Target, the ribonuclease 3-like protein of Trifolium pratense: MRSTPTFTIFAIFLITILPHGHSSSPFSTALETLQKQLGYNFTSVSLLRRAMTHASFSQENNKAFSIVGATIIESTVSFNLISKYIDISAKELNHKLSLISNVDSSCAVDGINLGLHKVVRVSSKTNSSSTAVVCGAFRSIFAAIAIDTGNPCNAGNFFLNIHGGLDLGVYAAM

Starting nanobody binder, numbered sequentially: QVQLQESGGGLVQPGGSLRLSCAASGTIYGKYLSGWYRQAPGKERELVASITVLGRIKYAESVEGRFTISRDNVKNTLYLQMNSLKPEDTAMYYCRDLVTNSWGQGTQVTVSS

In silico complex, binder last:
């Protein structure tokens, strides 16, 4: 729905034009491409937009999303590992989690392979290809999916389908 | 929401070949098929081959070199080419959409003389 302001501040309405066919900016096109790569079409594209917005770019950014996304990834991996290996030791479980959570060798690698360094918005003084920026954006995708679907388990399943390589059982993620 | 239909199973002699297909229909969530599993009588269901959104492929050790997984994203169809079939490959074969955690009803593959 378009807003019907009772007052019109001319500077505000220049900024608040909301899209239907006008989401043709390079950033909006990149978000459309990313949805195809993920295999997920957002009901609220604004969630993906926030996930792809680094704190250097805007106050509305992915910093909190990245924390939630990291939690979703760890919950998904740990639950699936213990469901397959009920007697897994805490040391072995923590080790496997540390590998999957590693910013440089796992998180950012998946993010680069997904092309997020070319999608995430950053300030002119921030390197969009740095592993911290890419990993934050990658983790934030799963927070965005969880919110859009209302189901963190669905988001975890998207992570498993992107990362792969875990010897997981046939049971559903929670 | 996702409906998966396997096809292409049948009876084949040892050393023969089959090509399995899995077609997906339903919601947008379920259009990215991810793997083939099989279950022999008296055994647990096991992963045969998987393919991720990024195209990373993994095979069970017992089928590597003989089976090939592929995906047609336009047709939303997952394939398993099975060559050099052995009696040990006899099982019900299932495709899976990992995102929705959905399974097909399976297609029987029987390898016997």
């Amino acid at each position: 729905m378009r807003s019907t302001p009772t007052f019109t501040i001319f500077a505000i309405f220049l900024i608040t034009i909301l899209p239907h066919g006008h989401s043709s900016s390079p950033f909006s096109t990149a978000l459309e491409t990313l949805q195809k790569q993920l295999g997920y079409n957002f009901t609220s594209v604004s969630l993906l937009r926030r996930a792809m917005t680094h704190a250097s770019f805007s106050q509305e950014n992915n910093k909190a999303f990245s924390i939630v996304g990291a939690t979703i990834i760890e919950s998904t991996v740990s639950f699936n590992l213990i469901s397959k290996y009920i007697d897994i030791s805490a040391k072995e479980l923590n080790h496997k989690l540390s590998l999957i959570s590693n910013v440089d060798s796992s998180c950012a690698v998946d993010g680069i392979n997904l092309g997020l360094h070319k999608v995430v918005r950053v300030s002119s003084k921030t390197n969009s290809s740095s592993t911290a920026v890419v990993c934050g954006a990658f983790r934030s995708i799963f927070a965005a999916i969880a919110i859009d679907t209302g189901n963190p388990c669905n988001a975890g399943n998207f992570f498993l389908n992107i990362h792969g390589g875990l010897d997981l059982g046939v049971y559903a993620a929670m | 929401q996702v409906q998966l239909q396997e096809s292409g199973g049948g009876l084949v002699q040892p050393g023969g070949s089959l090509r399995l297909s899995c077609a997906a229909s339903g919601t947008i969530y379920g259009k990215y098929l991810s793997g083939w599993y099989r279950q022999a009588p008296g055994k647990e269901r096991e992963l045969v081959a998987s393919i991720t959104v990024l195209g990373r492929i993994k095979y069970a050790e017992s089928v590597e070199g003989r089976f090939t997984i592929s995906r047609d994203n336009v047709k939303n169809t997952l394939y398993l080419q099975m060559n050099s079939l052995k009696p040990e490959d006899t099982a019900m074969y299932y495709c899976r959409d990992l995102v929705t955690n959905s399974w097909g009803q399976g297609t029987q593959v029987t390898v016997s003389s």

All structures and binding outcomes here are computed, and none has been tested experimentally.

## Mutant 1

The binder's Arg56, in CDR2, hydrogen-bonds to the target's His163 backbone. Would p.Arg56Tyr likely compromise the binder's hold?

Prediction: Yes, likely compromising it. No reliable pose emerges. A rigid ring may be unable to reach the backbone as flexible arginine does. The starting design remains the current lead.

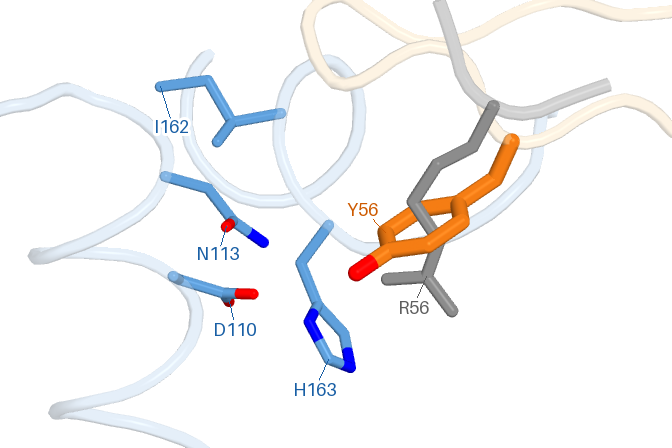
The p.Arg56Tyr swap near target Ile162 and His163, with the old side chain gray, the new one orange and target residues blue. In every panel, a dashed line is a polar contact in that particular model; only those that persist from model to model count as bonds in the text.

## Mutant 2

Is p.Arg56Trp, replacing the same link to target His163, predicted to bind better than the current lead?

Prediction: No, it models as a far poorer binder, with no dependable pose. Both aromatic replacements lose, suggesting that this site prefers a slender, flexible hydrogen-bond donor.

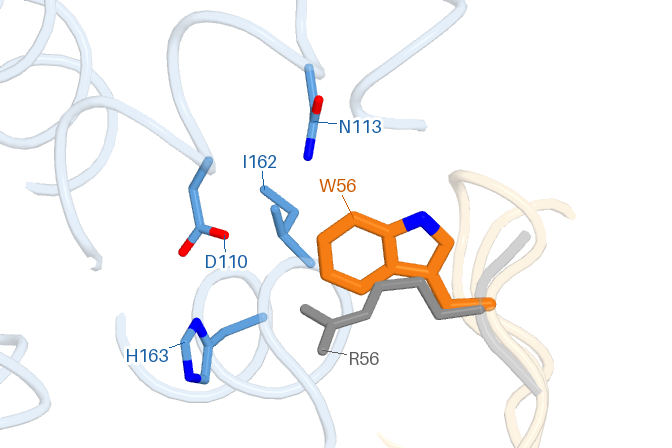
The p.Arg56Trp swap, overlaid on the earlier pose, near target Ile162 and His163.

## Mutant 3

The binder's Ile28 (CDR1) grazes target Gly39 and Asn41, while its Asn101 (CDR3) grazes Ala172. What is the expected effect of p.Ile28Leu + p.Asn101Leu?

Prediction: Binding is expected to diminish sharply, and the binder's placement becomes uncertain. Such light contacts do not explain the loss, and neither swap can be singled out.

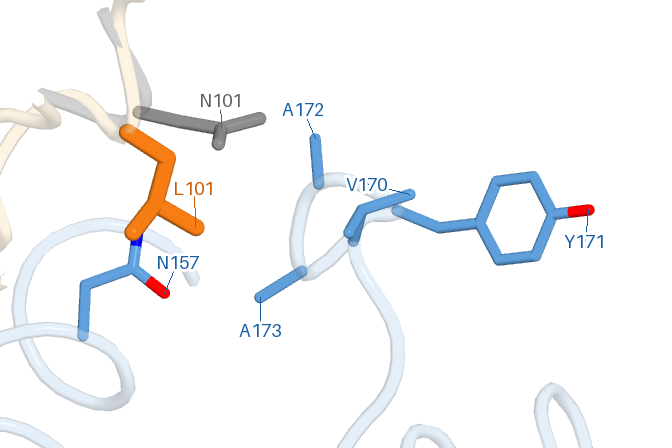
The p.Asn101Leu swap, overlaid on the earlier pose, near target Tyr171 and Ala172.

## Mutant 4

The binder's Ser34 (CDR1) brushes target Asn161, and its Leu54 (CDR2) rests against helical Asn113 and Leu114. Would p.Ser34Asn + p.Leu54Glu likely weaken the hold?

Prediction: Yes, probably severely. No credible pose is found. A charge beside the target's greasy Leu114 could be costly, though the swap at 34 may also contribute.

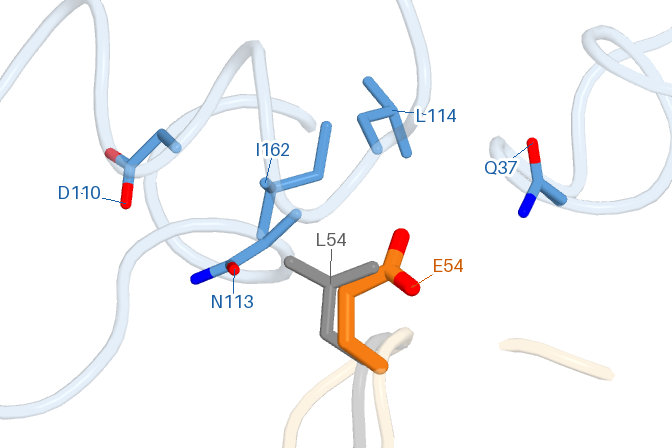
The p.Leu54Glu swap, overlaid on the earlier pose, near target Asn113 and Leu114.

## Mutant 5

The binder's Val53 (CDR2) makes a backbone-to-backbone hydrogen bond with target Asn161. Is p.Val53Tyr predicted to outperform the current lead?

Prediction: No, it is a much poorer binder in the model, without a settled pose. Backbone bonding requires a close approach, which a bulky ring may prevent.

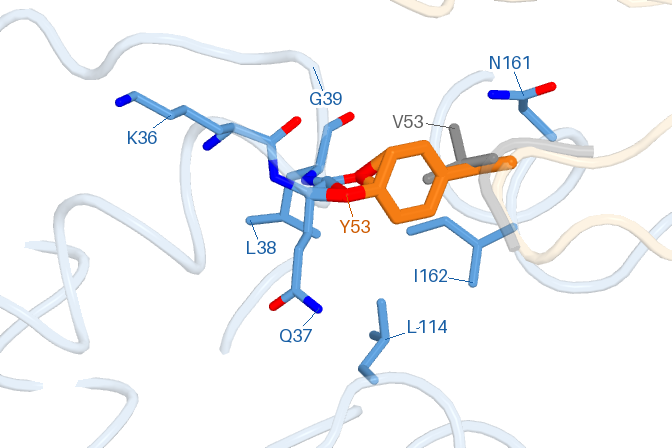
The p.Val53Tyr swap near target Leu38, Asn161 and Ile162.

## Mutant 6

The binder's Tyr32 (CDR1) hydrogen-bonds to the target's Lys36 backbone and lies against Gly39. Its Lys58 (CDR2) skims Gly165. How is p.Tyr32Gly + p.Lys58Phe expected to affect binding?

Prediction: It is expected to enhance binding and becomes the current lead. Gly32 only brushes target Asn161, while Phe58 covers Gly164 and Gly165. Binder Val53 gains packing against Asn161 as Thr52 loses it. Glycines leave their backbone exposed, plausibly suiting a flat ring, but either swap could account for the gain.

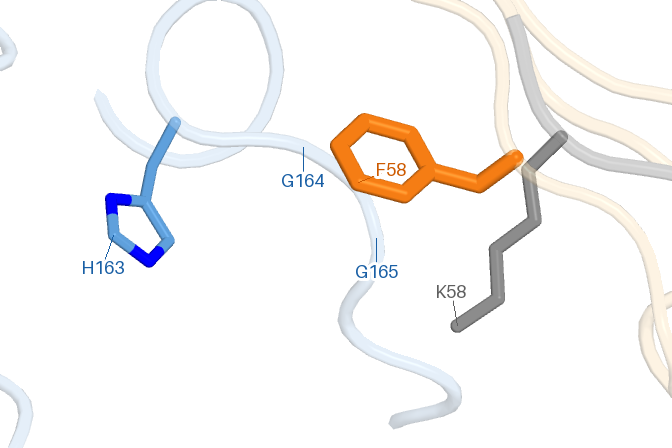
The p.Lys58Phe swap near target Gly164 and Gly165.

## Mutant 7

The binder's Tyr29 (CDR1) nestles against target Tyr40 and Phe158. Would p.Tyr29Leu likely compromise the hold?

Prediction: Yes, likely by a wide margin, leaving no reliable pose. Leucine is hydrophobic but shorter and not flat, so it probably fits these aromatic neighbors less well.

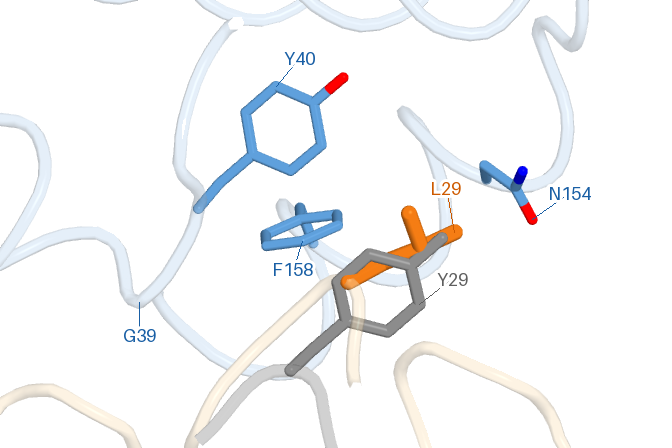
The p.Tyr29Leu swap near target Tyr40 and Phe158.

## Mutant 8

In the current lead, Arg96 (CDR3) lightly touches target Gly169 and Tyr171. Is the p.Arg96Lys version predicted to be the better binder?

Prediction: No, it models as far poorer, with its placement unresolved. Positive charge alone seems insufficient, although arginine's sparse contacts do not explain why.

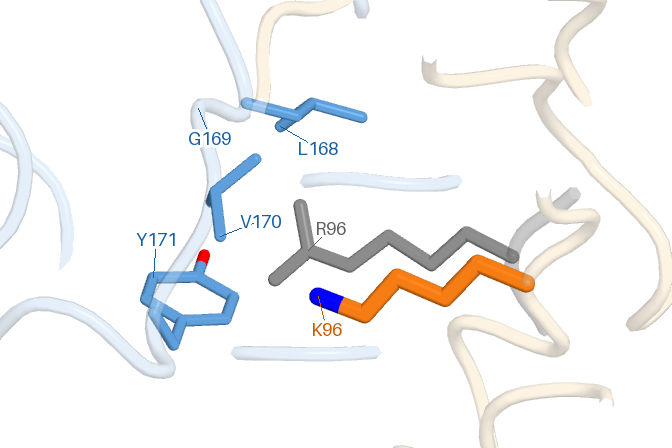
The p.Arg96Lys swap near target Gly169 and Tyr171.

## Mutant 9

The binder's Leu98 (CDR3) sits against the target's helical Leu160 and Asn161. What effect is expected from p.Leu98Phe?

Prediction: Binding should diminish greatly, and no convincing pose remains. The ring may be too large for this spot against the helix.

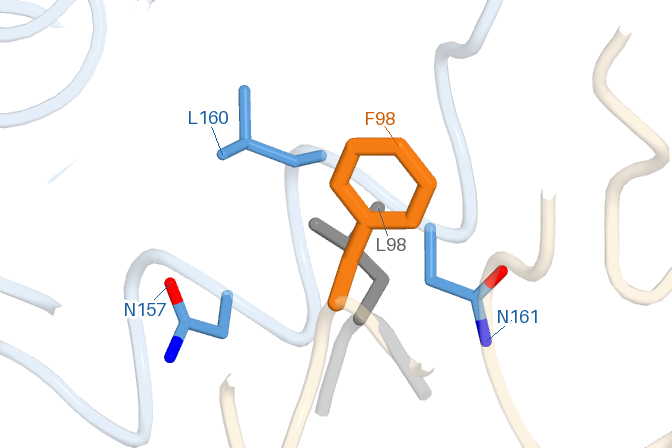
The p.Leu98Phe swap, overlaid on the earlier pose, near target Leu160 and Asn161.

## Mutant 10

The binder's Gly30 (CDR1) just reaches target Gly39. Would p.Gly30Ser likely loosen the hold?

Prediction: Unlikely; the hold would probably tighten, and this mutant becomes the current lead. Ser30 still only grazes Gly39, so contacts do not explain the gain. Serine may steady the loop by restricting its backbone.

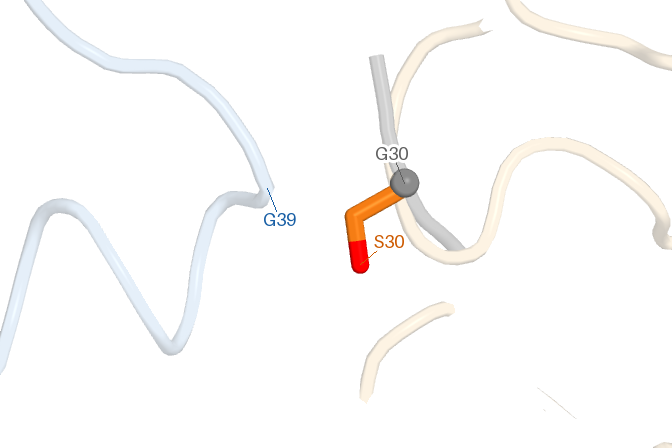
The p.Gly30Ser swap near target Gly39.

## Mutant 11

The binder's Leu98 still leans on target Leu160 and Asn161. Is p.Leu98Ile predicted to bind better than the current lead?

Prediction: Yes, it models as a far better binder and takes over as the current lead. Ile98 meets the same target residues. Branching nearer the backbone may improve the fit or stiffen CDR3, without phenylalanine's bulk.

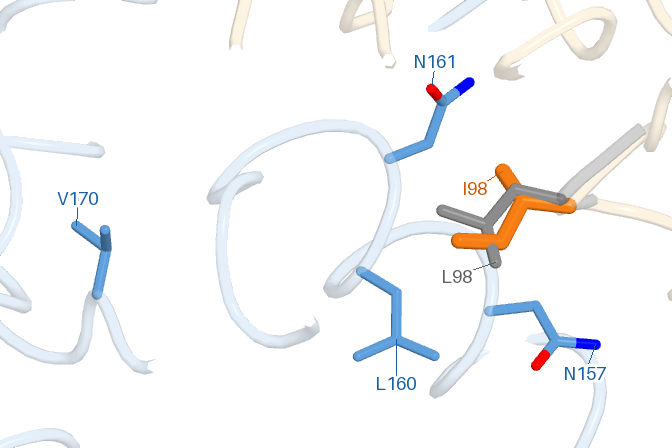
The p.Leu98Ile swap near target Leu160 and Asn161.

## Mutant 12

The binder's Tyr29 remains against target Tyr40 and Phe158. What is the expected effect of p.Tyr29Glu?

Prediction: It is expected to diminish binding. Glu29 merely brushes target Gly39, and binder Val53 loses its packing against Leu38. Together with the leucine result, this suggests that the patch favors an aromatic partner.

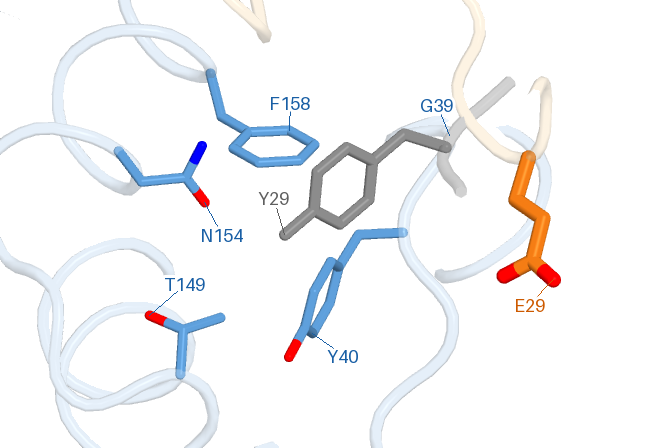
The p.Tyr29Glu swap near target Gly39, Tyr40 and Phe158.

## Mutant 13

The binder's Arg96 now grazes target Asp167, while its Ile98 contacts Leu160 and Asn161. Would p.Arg96Trp + p.Ile98Leu likely compromise the hold?

Prediction: Yes, probably severely, with no trustworthy pose. Restoring leucine undoes a favorable swap. Earlier leads held a pose with Leu98, however, so tryptophan may add to the damage.

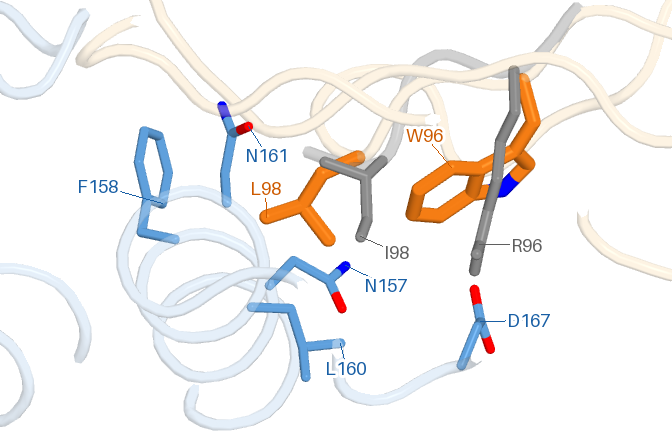
The p.Arg96Trp + p.Ile98Leu swaps, overlaid on the earlier pose, near target Leu160, Asn161 and Asp167.

## Mutant 14

The binder's Leu54 rests on target Asn113 and Leu114, and its Phe58 on Gly164 and Gly165. Is p.Leu54Phe + p.Phe58Tyr predicted to improve on the current lead?

Prediction: No, it models as a far poorer binder. Phe54 keeps target Leu114 and exchanges Asn113 for Gln37 and Ile162. Tyr58 keeps both glycines, adds Val170 and Met174, and hydrogen-bonds to the His163 backbone. Binder Arg96 also gains a salt bridge with target Asp167. These added contacts do not explain the loss, and they show that touching more need not mean fitting better.

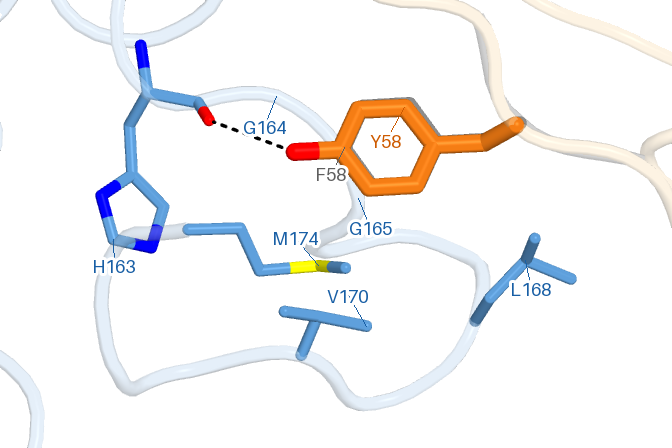
The p.Phe58Tyr swap near target His163, Gly164, Gly165 and Val170.

## Mutant 15

In CDR2, the binder's Ile51 skims target Asn161, and its Leu54 lies against Asn113 and Leu114. How should p.Ile51Leu + p.Leu54Asn affect binding?

Prediction: A steep decline is expected, with no dependable pose. Polar asparagine may suit target Leu114 poorly. Every mutant replacing Leu54 has lost so far, but each carries a second swap, so its role remains unproven.

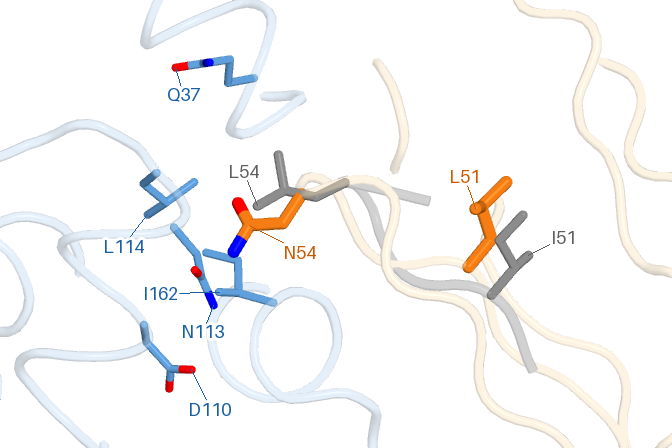
The p.Ile51Leu + p.Leu54Asn swaps near target Asn113, Leu114 and Ile162.

## Mutant 16

The binder's Ser34 brushes target Asn161, and its Phe58 covers Gly164 and Gly165. Would p.Ser34Pro + p.Phe58Gln likely weaken the hold?

Prediction: Yes, likely a great deal, and the pose becomes uncertain. Proline could distort the binder's backbone, while glutamine gives up the ring over the glycines. Either could be responsible.

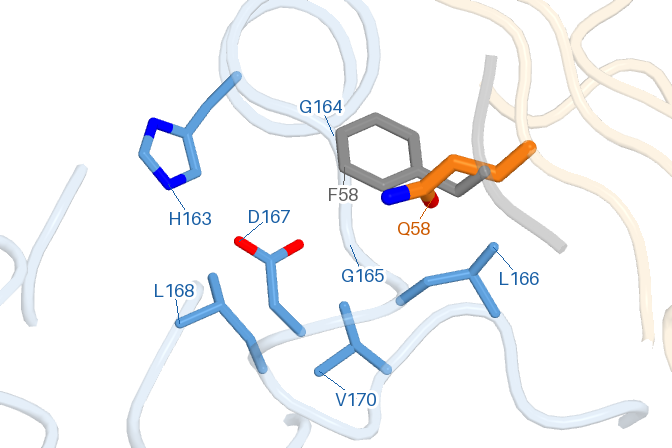
The p.Phe58Gln swap near target Gly164 and Gly165.

## What the target favors

The best design is mutant 11, carrying p.Gly30Ser + p.Tyr32Gly + p.Lys58Phe + p.Leu98Ile. It has a confidently modelled interface and is predicted to bind far better than the start.

Final sequence: QVQLQESGGGLVQPGGSLRLSCAASGTIYSKGLSGWYRQAPGKERELVASITVLGRIFYAESVEGRFTISRDNVKNTLYLQMNSLKPEDTAMYYCRDIVTNSWGQGTQVTVSS

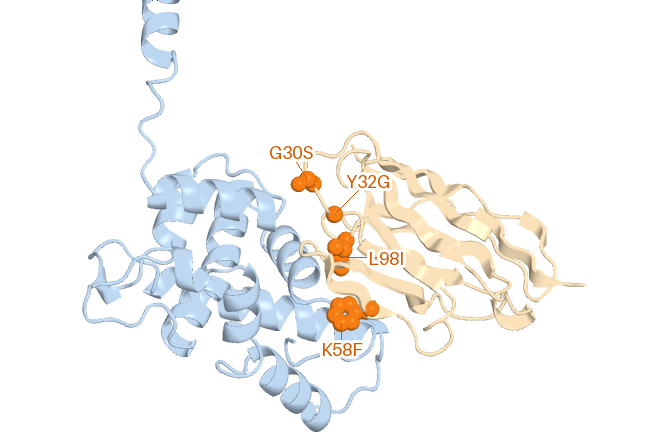
The final complex, with the target pale blue, the binder pale orange and side chains that differ from the start as orange spheres.

The predicted interface centers on the target's helical Asn161. The binder's Lys31 and Val53 hydrogen-bond to it through their backbones, while Val53, Ile98 and Val99 pack around it. Val99's backbone also bonds to target Asn154 and Asn157. The predictions favor compact, branched hydrophobic side chains here, especially isoleucine at 98.

Around this center, they favor aromatic Tyr29 against target Tyr40 and Phe158, and serine at 30, whose backbone bonds to target Gly39 in the final model. They also support retaining arginine at 56, finally resting on target Met174, and at 96. Less certain, because they are never varied alone, are Leu54 against target Leu114, and Phe58 over the target's glycine pair together with Gly32.

The predictions argue against rings at binder positions 53, 56 and 98, against removing the ring at 29 and, more tentatively, against polar side chains at 54.